The target is a UTRA domain-containing protein from Pseudomonadota.

Target sequence: MLFPARELVLPRERVPDLPDTPEDMPPLFYLHLLEKYGIRISAIREQVAADLANEEDEKWLNLKRPAAVLTIDEVAYDQIAVPVLCSEHRATTNNHRYVNEIQ

Starting minibinder sequence: SLERLLEELEAEYPDVLDVGPPVVNEQAVWQLAYLRDPETGERVPTFILITFKDPEAEPGRPYDVVSEDGSLAEVRREIVRRIEEALR

Here is the predicted structure of the unmutated complex.
Amino acid sequence: MLFPARELVLPRERVPDLPDTPEDMPPLFYLHLLEKYGIRISAIREQVAADLANEEDEKWLNLKRPAAVLTIDEVAYDQIAVPVLCSEHRATTNNHRYVNEIQ
Amino acid sequence: SLERLLEELEAEYPDVLDVGPPVVNEQAVWQLAYLRDPETGERVPTFILITFKDPEAEPGRPYDVVSEDGSLAEVRREIVRRIEEALR
């Protein structure tokens, strides 16, 4: 039904008393990780590409093939360079722009 | 997917890596992974794995997919590093 959106990998020793079940998940989960365990996302690596739409893209993005889609693969790292978050996105290019601002 | 990655690693390291059953609600899928203690043989909880469900997923909006390639390669390397540490 839903595609998994974001995947998080937490070493247990970094979160020693975090609950084992989603029913007990703390509210504001990322803030909880930062405040209680000192886990902060400090770097993100993104790989961006153009791709041809597939059958699922036609359904989810309301496209007719042939069409272009944008793919974005992300890995996020905490302050000690441990990969803690990964995701992949597919988007239409009709009304969407990938924006990256360098500081 | 992270679930598929763990299944592959469990098959590759069956005496070391043990993956518990997924626990699911409307917001997320949680899963524990364990490494076996070489001295006691007991399972030691080592990773918590969480896949968030996207409550805003709708047709016509950008959508997330789970991929085996790219983003998971670095996660795989970190898990393998921990497995190899446990084997020493």

All complexes here are computed models, and the binding outcomes are predictions drawn from them, not measurements.

## Mutant 1: G60Y

The starting design is our first template, the best design so far, on which edits are made. Its loop residue G60 shares a backbone hydrogen bond with target W60. The edit G60Y brings a large predicted loss, and the mutant cannot be placed reliably on the target. Glycine allows backbone shapes that other residues resist, so the loop may need that freedom, or may lack room for a ring.

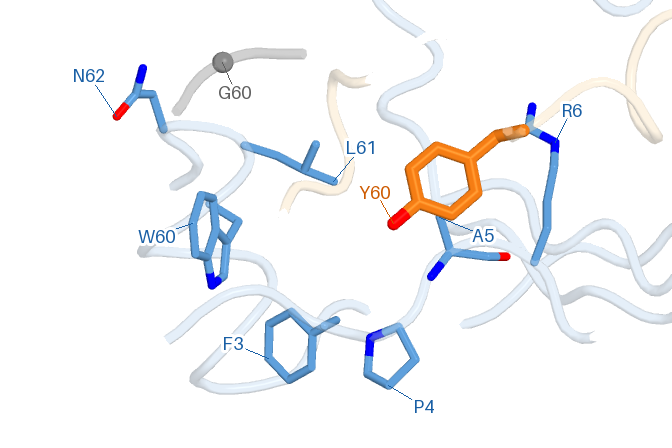
G60Y overlaid on the template's pose near target P4, W60 and L61, with the old side chain gray, the new one orange and target residues blue. Throughout, dashed lines are the polar contacts of just the one model drawn; the description keeps to bonds found in a majority of the models.

## Mutant 2: P45L

P45L replaces a proline in the binder's fourth strand that only grazes target R12. The result is a predicted gain, and this mutant becomes the template. Leucine rests against R12, probably using the hydrocarbon stretch of the arginine side chain. It may also suit a strand better than proline does.

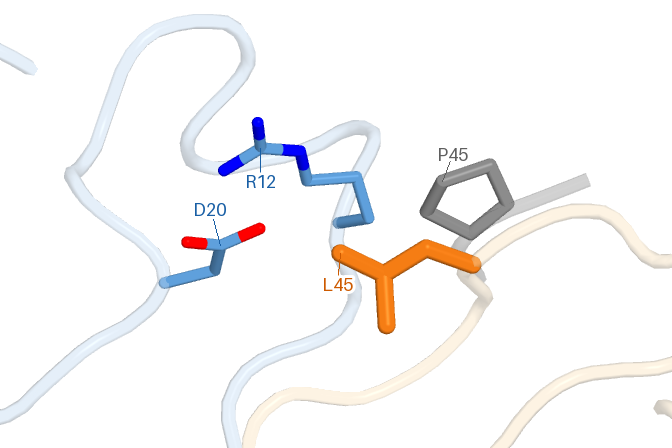
P45L beside target R12 and D20.

## Mutant 3: F52M

Farther along that strand, binder F52 pairs its backbone with target R6 and touches target L8 and F29. F52M yields a predicted gain and is carried forward. Methionine keeps these contacts and reaches target M25 and Y30, which phenylalanine also touches in the starting model. A flexible side chain may settle into this hydrophobic patch more easily than a rigid ring.

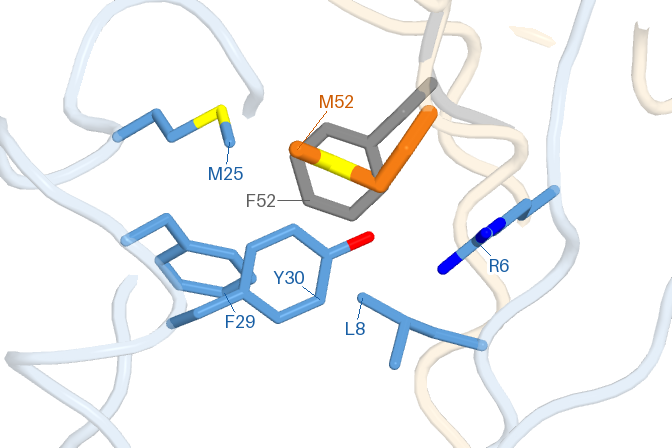
F52M among target R6, L8, M25, F29 and Y30.

## Mutant 4: L45Q, M52L, A57V

L45Q alters the contact with target R12, M52L the residue in the hydrophobic patch, and A57V a loop residue against target P4 and W60. Together they cause a large predicted loss, so the template stays. The glutamine finds no lasting partner, the leucine misses target F29, and the valine leaves target P4. Each site gives up some packing, and no single edit can be blamed.

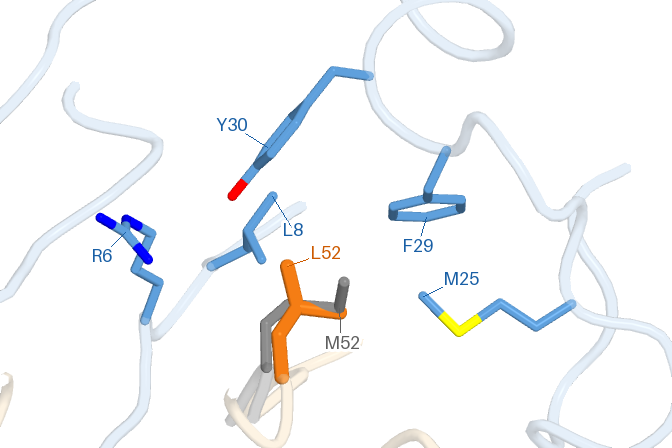
M52L with target L8, M25, F29 and Y30.

## Mutant 5: L2K, F47L, E74R

L2K changes a first-helix residue against target E7 and V9, F47L a strand residue against target V9 and P11, and E74R the second-helix residue that forms a salt bridge with target R45. The predicted loss is large, with no trustworthy bound arrangement. Arginine facing arginine could be repulsive, though reduced hydrophobic cover over target V9 is also plausible.

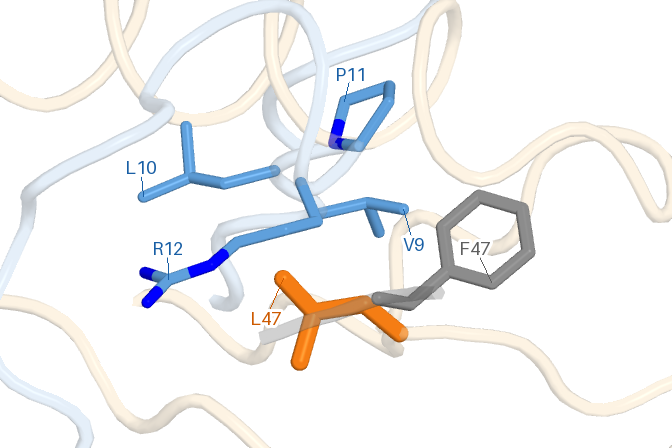
F47L superimposed on the template's pose, near target V9 and P11.

## Mutant 6: S71D

Binder S71, in a loop, hydrogen-bonds to target D73. With S71D, predicted binding is essentially unchanged, and the edit is not kept. Aspartate gives up the bond and only brushes target Q47 and V75, which suggests that the serine's bond contributes little.

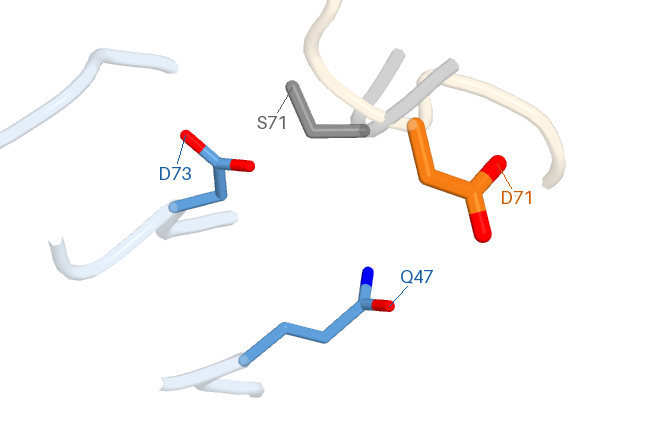
S71D near target Q47 and D73.

## Mutant 7: D64Q

D64Q removes a charge from the binder's fifth strand. The aspartate has a salt bridge to target R6, a hydrogen bond to target H89 and backbone pairing with target A5. A predicted loss follows. Glutamine still touches A5 and H89 and bonds to target E7, but the original bonds are gone. A longer, neutral side chain apparently cannot replace the short acid.

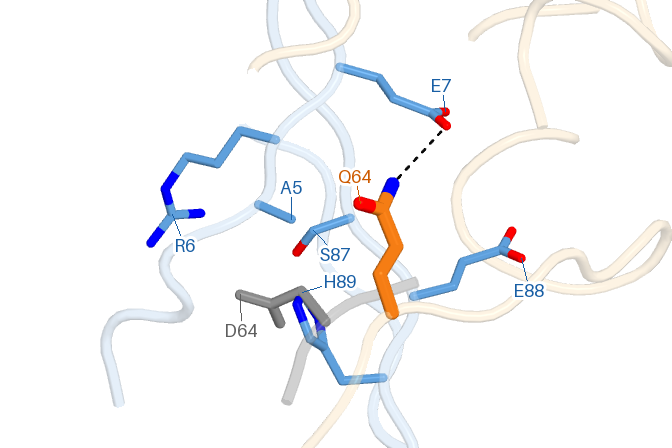
D64Q with target A5, R6, E7 and H89.

## Mutant 8: I48V, L49Q, E78K

I48V shortens a strand residue that pairs with target L10 and touches target R12 and L18. L49Q puts a polar group at the contact with target V9, and E78K reverses a helix charge beside target P83. This mutant shows a large predicted loss and no dependable binding mode. Thinner hydrophobic packing along the strand may contribute, but the edits cannot be separated.

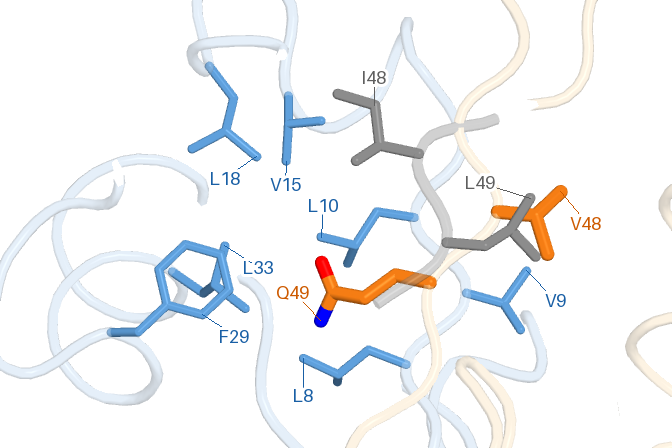
I48V and L49Q placed on the template's pose, near target V9, L10 and L18.

## Mutant 9: T51K

Binder T51 lies in the fourth strand against target F3 and E7. Making the edit T51K leads to a predicted loss. Lysine stays against E7 without forming a salt bridge and leaves F3, while binder M52 loses target Y30. The strand may prefer a beta-branched residue here, and a nearby opposite charge does not guarantee an ion pair.

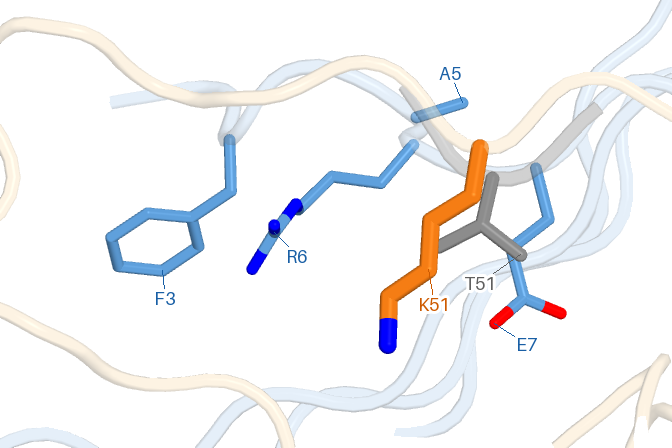
T51K beside target F3 and E7.

## Mutant 10: E74I

E74I puts a hydrophobic residue in place of the glutamate that pairs with target R45. The outcome is a predicted loss, although isoleucine touches target R45, V75, Y77 and P83. The salt bridge disappears, as does the backbone hydrogen bond from binder L2 to target E7. Broader local packing seemingly fails to repay those costs.

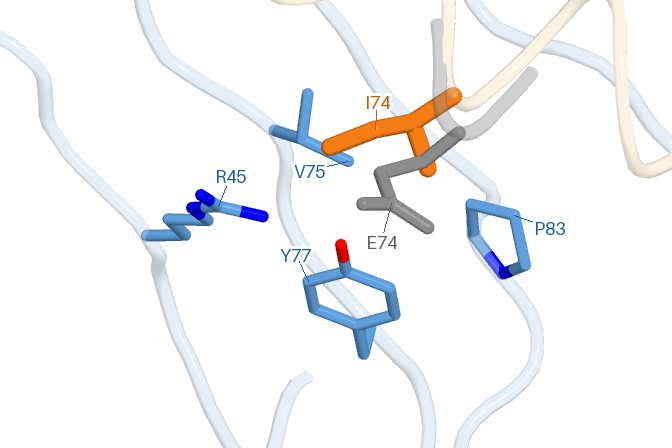
E74I among target R45, V75, Y77 and P83.

## Mutant 11: I48L, T51I, K53R

These edits all fall in the fourth strand. I48L changes the side chain against target R12 and L18, T51I the one against target F3 and E7, and K53R another that touches F3. The combination gives a predicted gain and becomes the template.

The leucine keeps target R12 and the backbone pairing with target L10, the isoleucine keeps E7, and the arginine hydrogen-bonds to the backbone of F3. Elsewhere, binder L2 reaches target C86, binder V29 meets target L2, and the backbone of binder E58 bonds to target W60, while some other packing lapses. The new bonds may explain the gain, but credit belongs to the set.

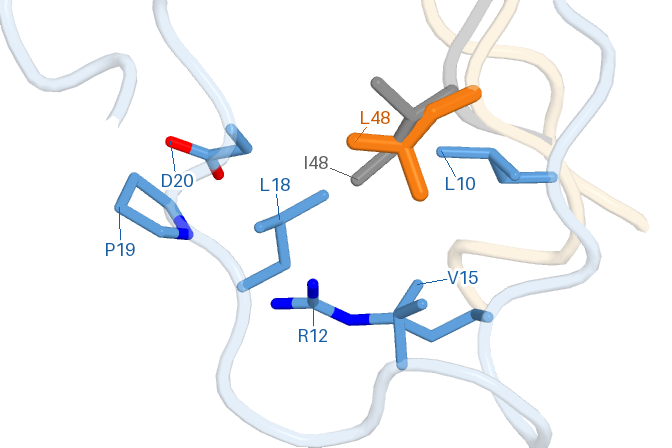
I48L with target L10, R12 and L18.

## Mutant 12: D64T

D64T replaces the aspartate that bonds to target A5, R6 and H89 and now also touches target S87. Here the predicted loss is large. Threonine preserves the backbone pairing with A5 but has neither the R6 salt bridge nor the H89 hydrogen bond. Taken with D64Q, this points to the carboxylate itself as the important feature.

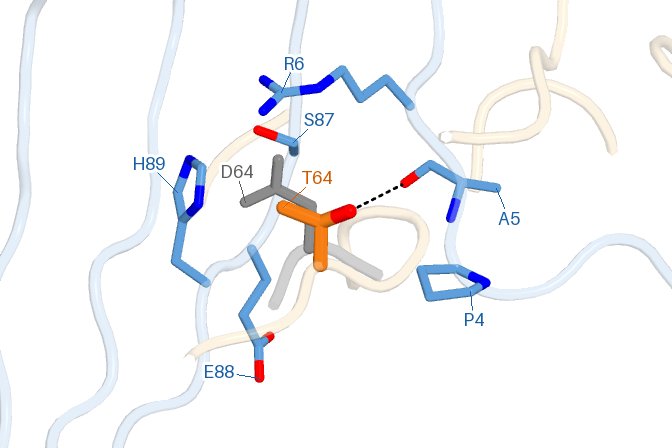
D64T near target A5, R6, S87 and H89.

## Mutant 13: D64T, S71E, V75I

D64T again removes the partner of target R6, now alongside S71E, at a faint contact with target Q47, and V75I, at a helix contact with target P83. A large predicted loss results, and no convincing complex emerges. D64T is costly alone and could account for this, so we learn little about its companions.

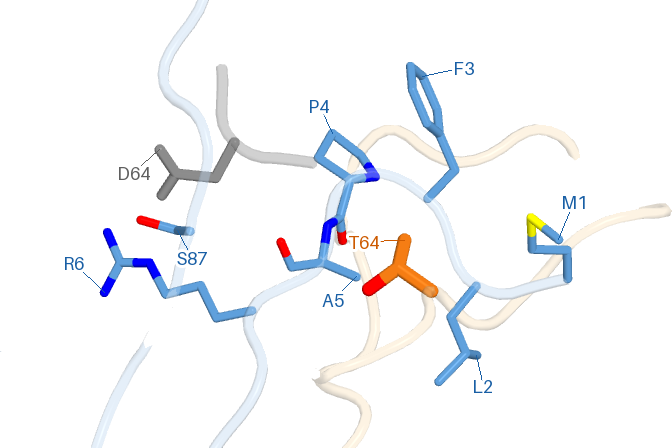
D64T overlaid on the template's pose, with target A5, R6 and S87.

## Mutant 14: S1Y, A57I, V65K

S1Y enlarges the binder's first residue, which skims target E7, and A57I enlarges the one against target P4 and W60. V65K adds charge to a strand residue that touches target F3 and pairs with the backbone of target E88. The mutant suffers a large predicted loss, and its placement is uncertain. Crowding or a partly buried lysine could be responsible, but there are no reliable contacts to check.

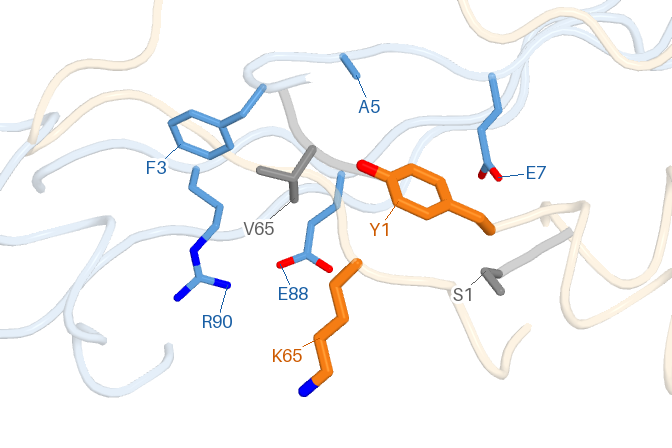
V65K and S1Y set on the template's pose, near target F3, E7 and E88.

## Mutant 15: L48Y, V66H, E78I

L48Y, V66H and E78I change binder residues that lean on target R12, E7 and P83, respectively. They produce a large predicted loss. Tyrosine gains hydrogen bonds to target R12 and the backbone of target L18 and P19, and isoleucine retains P83. However, histidine leaves E7, and binder L2 loses its bond to E7 and its packing with target V9 and C86. Disruption there may outweigh the tyrosine's new contacts.

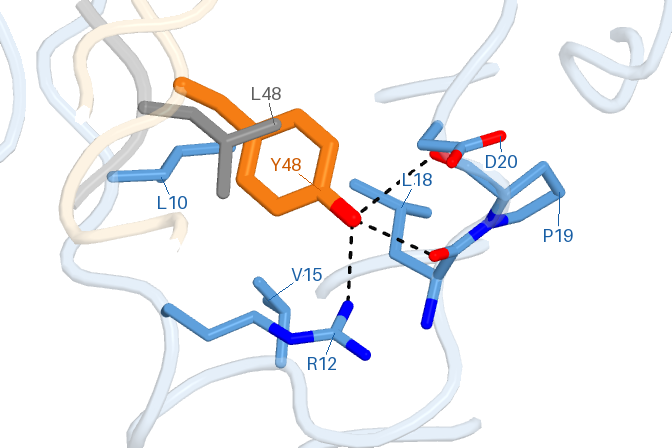
L48Y among target R12, V15, L18 and P19.

## Mutant 16: L48S, M52Q, D64L

L48S shrinks the side chain against target R12, M52Q makes the one against target L8, F29 and Y30 polar, and D64L replaces the acid paired with target R6. The prediction is a large loss, without a credible docked structure. The chemistry is probably mismatched both ways, with polar groups at packing sites and a hydrocarbon at a charged one.

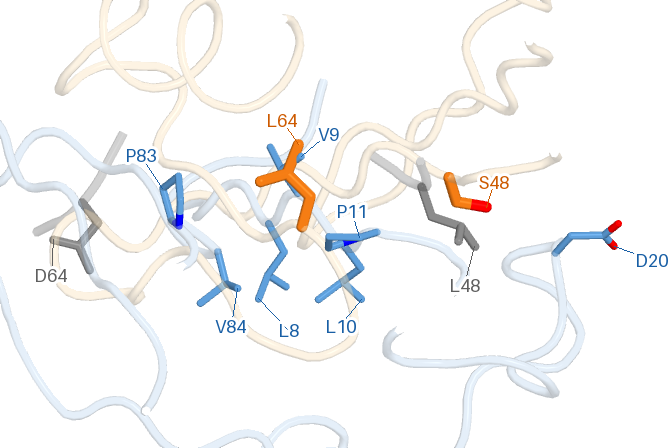
L48S and D64L superimposed on the template's pose, with target L8, L10, D20 and P83.

## Mutant 17: M52F, R53K, E74A

M52F and R53K restore the starting residues at the target's hydrophobic patch and at the bond to target F3, while E74A trims the side chain touching target Y77. This brings a large predicted loss. Phenylalanine trades target Y30 for M25, lysine touches F3 without the hydrogen bond, and alanine meets target V75 instead. The result fits the earlier gains involving binder M52 and R53, though E74A may share the blame.

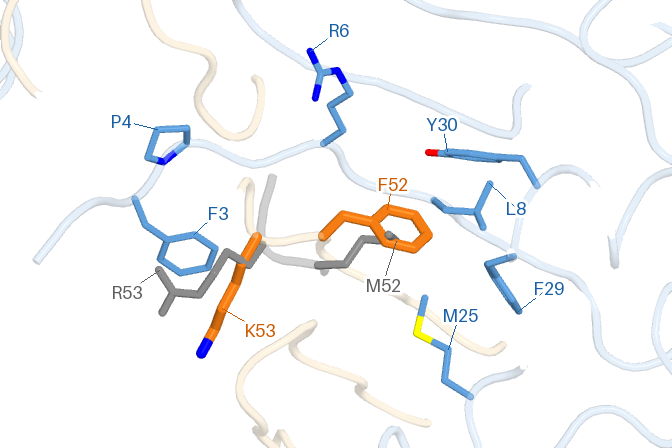
M52F and R53K with target F3, L8, M25, F29 and Y30.

## Mutant 18: E3L

Binder E3, in the first helix, makes only glancing contact with target E7. E3L carries a large predicted loss. Leucine has no stable target contact, and the bonds from binder R53 to target F3 and from binder E58 to target W60 vanish. Local contacts do not explain this, so the effect may be indirect, through the binder's fold or charge.

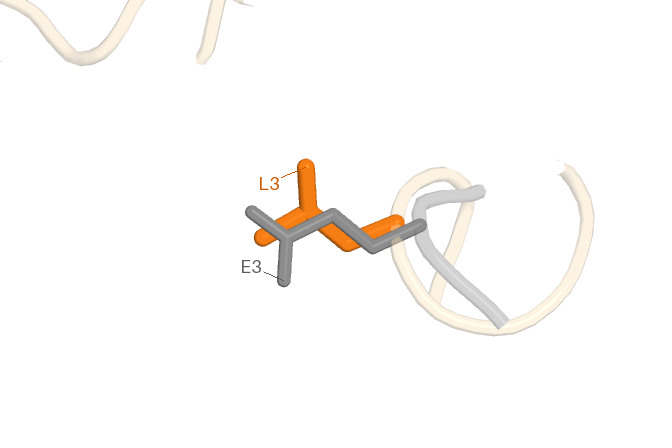
E3L, with no target residue near enough to be drawn.

## Mutant 19: E3L, L49M, E58N

E3L, near target E7, is joined by L49M, at a light contact with target L8 and V9, and E58N, in the loop residue whose backbone bonds to target W60. The predicted loss is again large, and the binding mode is unresolved. E3L alone could be enough, leaving the effects of the other edits unknown.

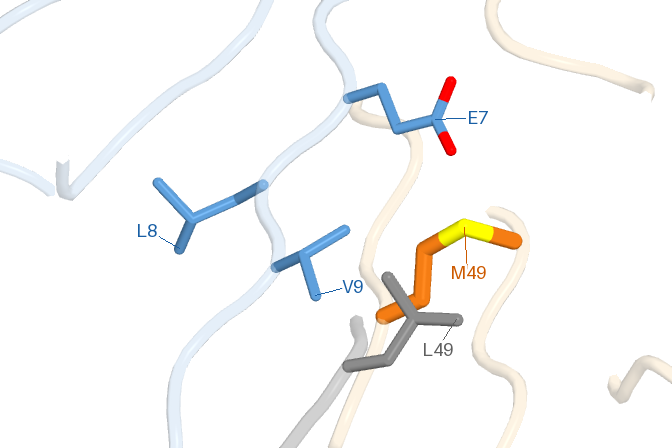
L49M beside target E7, L8 and V9.

## The resulting design

The best design overall is mutant 11, which carries P45L, I48L, T51I, F52M and K53R and shows a large predicted gain over the start.

Final sequence: SLERLLEELEAEYPDVLDVGPPVVNEQAVWQLAYLRDPETGERVLTFLLIIMRDPEAEPGRPYDVVSEDGSLAEVRREIVRRIEEALR

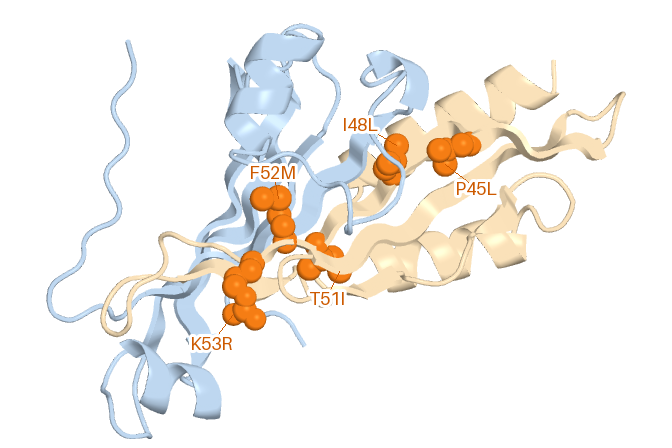
The whole final complex, with the target pale blue, the binder pale orange and side chains that differ from the start as orange spheres.

The predictions favor a binder anchored by backbone pairing, with its fourth strand along target R6, L8, L10 and R12 and its fifth bonded to target A5, E88 and R90. On the fourth strand, they favor leucine at 45 against target R12 and flexible, hydrophobic methionine at 52 against target L8, F29 and Y30. Binder L48, I51 and R53 are supported as a group. Binder W30, I50 and Y63 also make broad contacts, but remain untested.

Among the binder's other positions, the models prefer aspartate at 64 for target R6 and H89, glycine at 60 beside target W60, and glutamate at 3 and 74, while position 71 tolerates aspartate. They disfavor neutralizing position 64, a bulky ring at 60, lysine at 51, and hydrophobic replacements at 3 or 74. Extra contacts tend to bring no predicted gain when they come at the cost of existing salt bridges and backbone hydrogen bonds.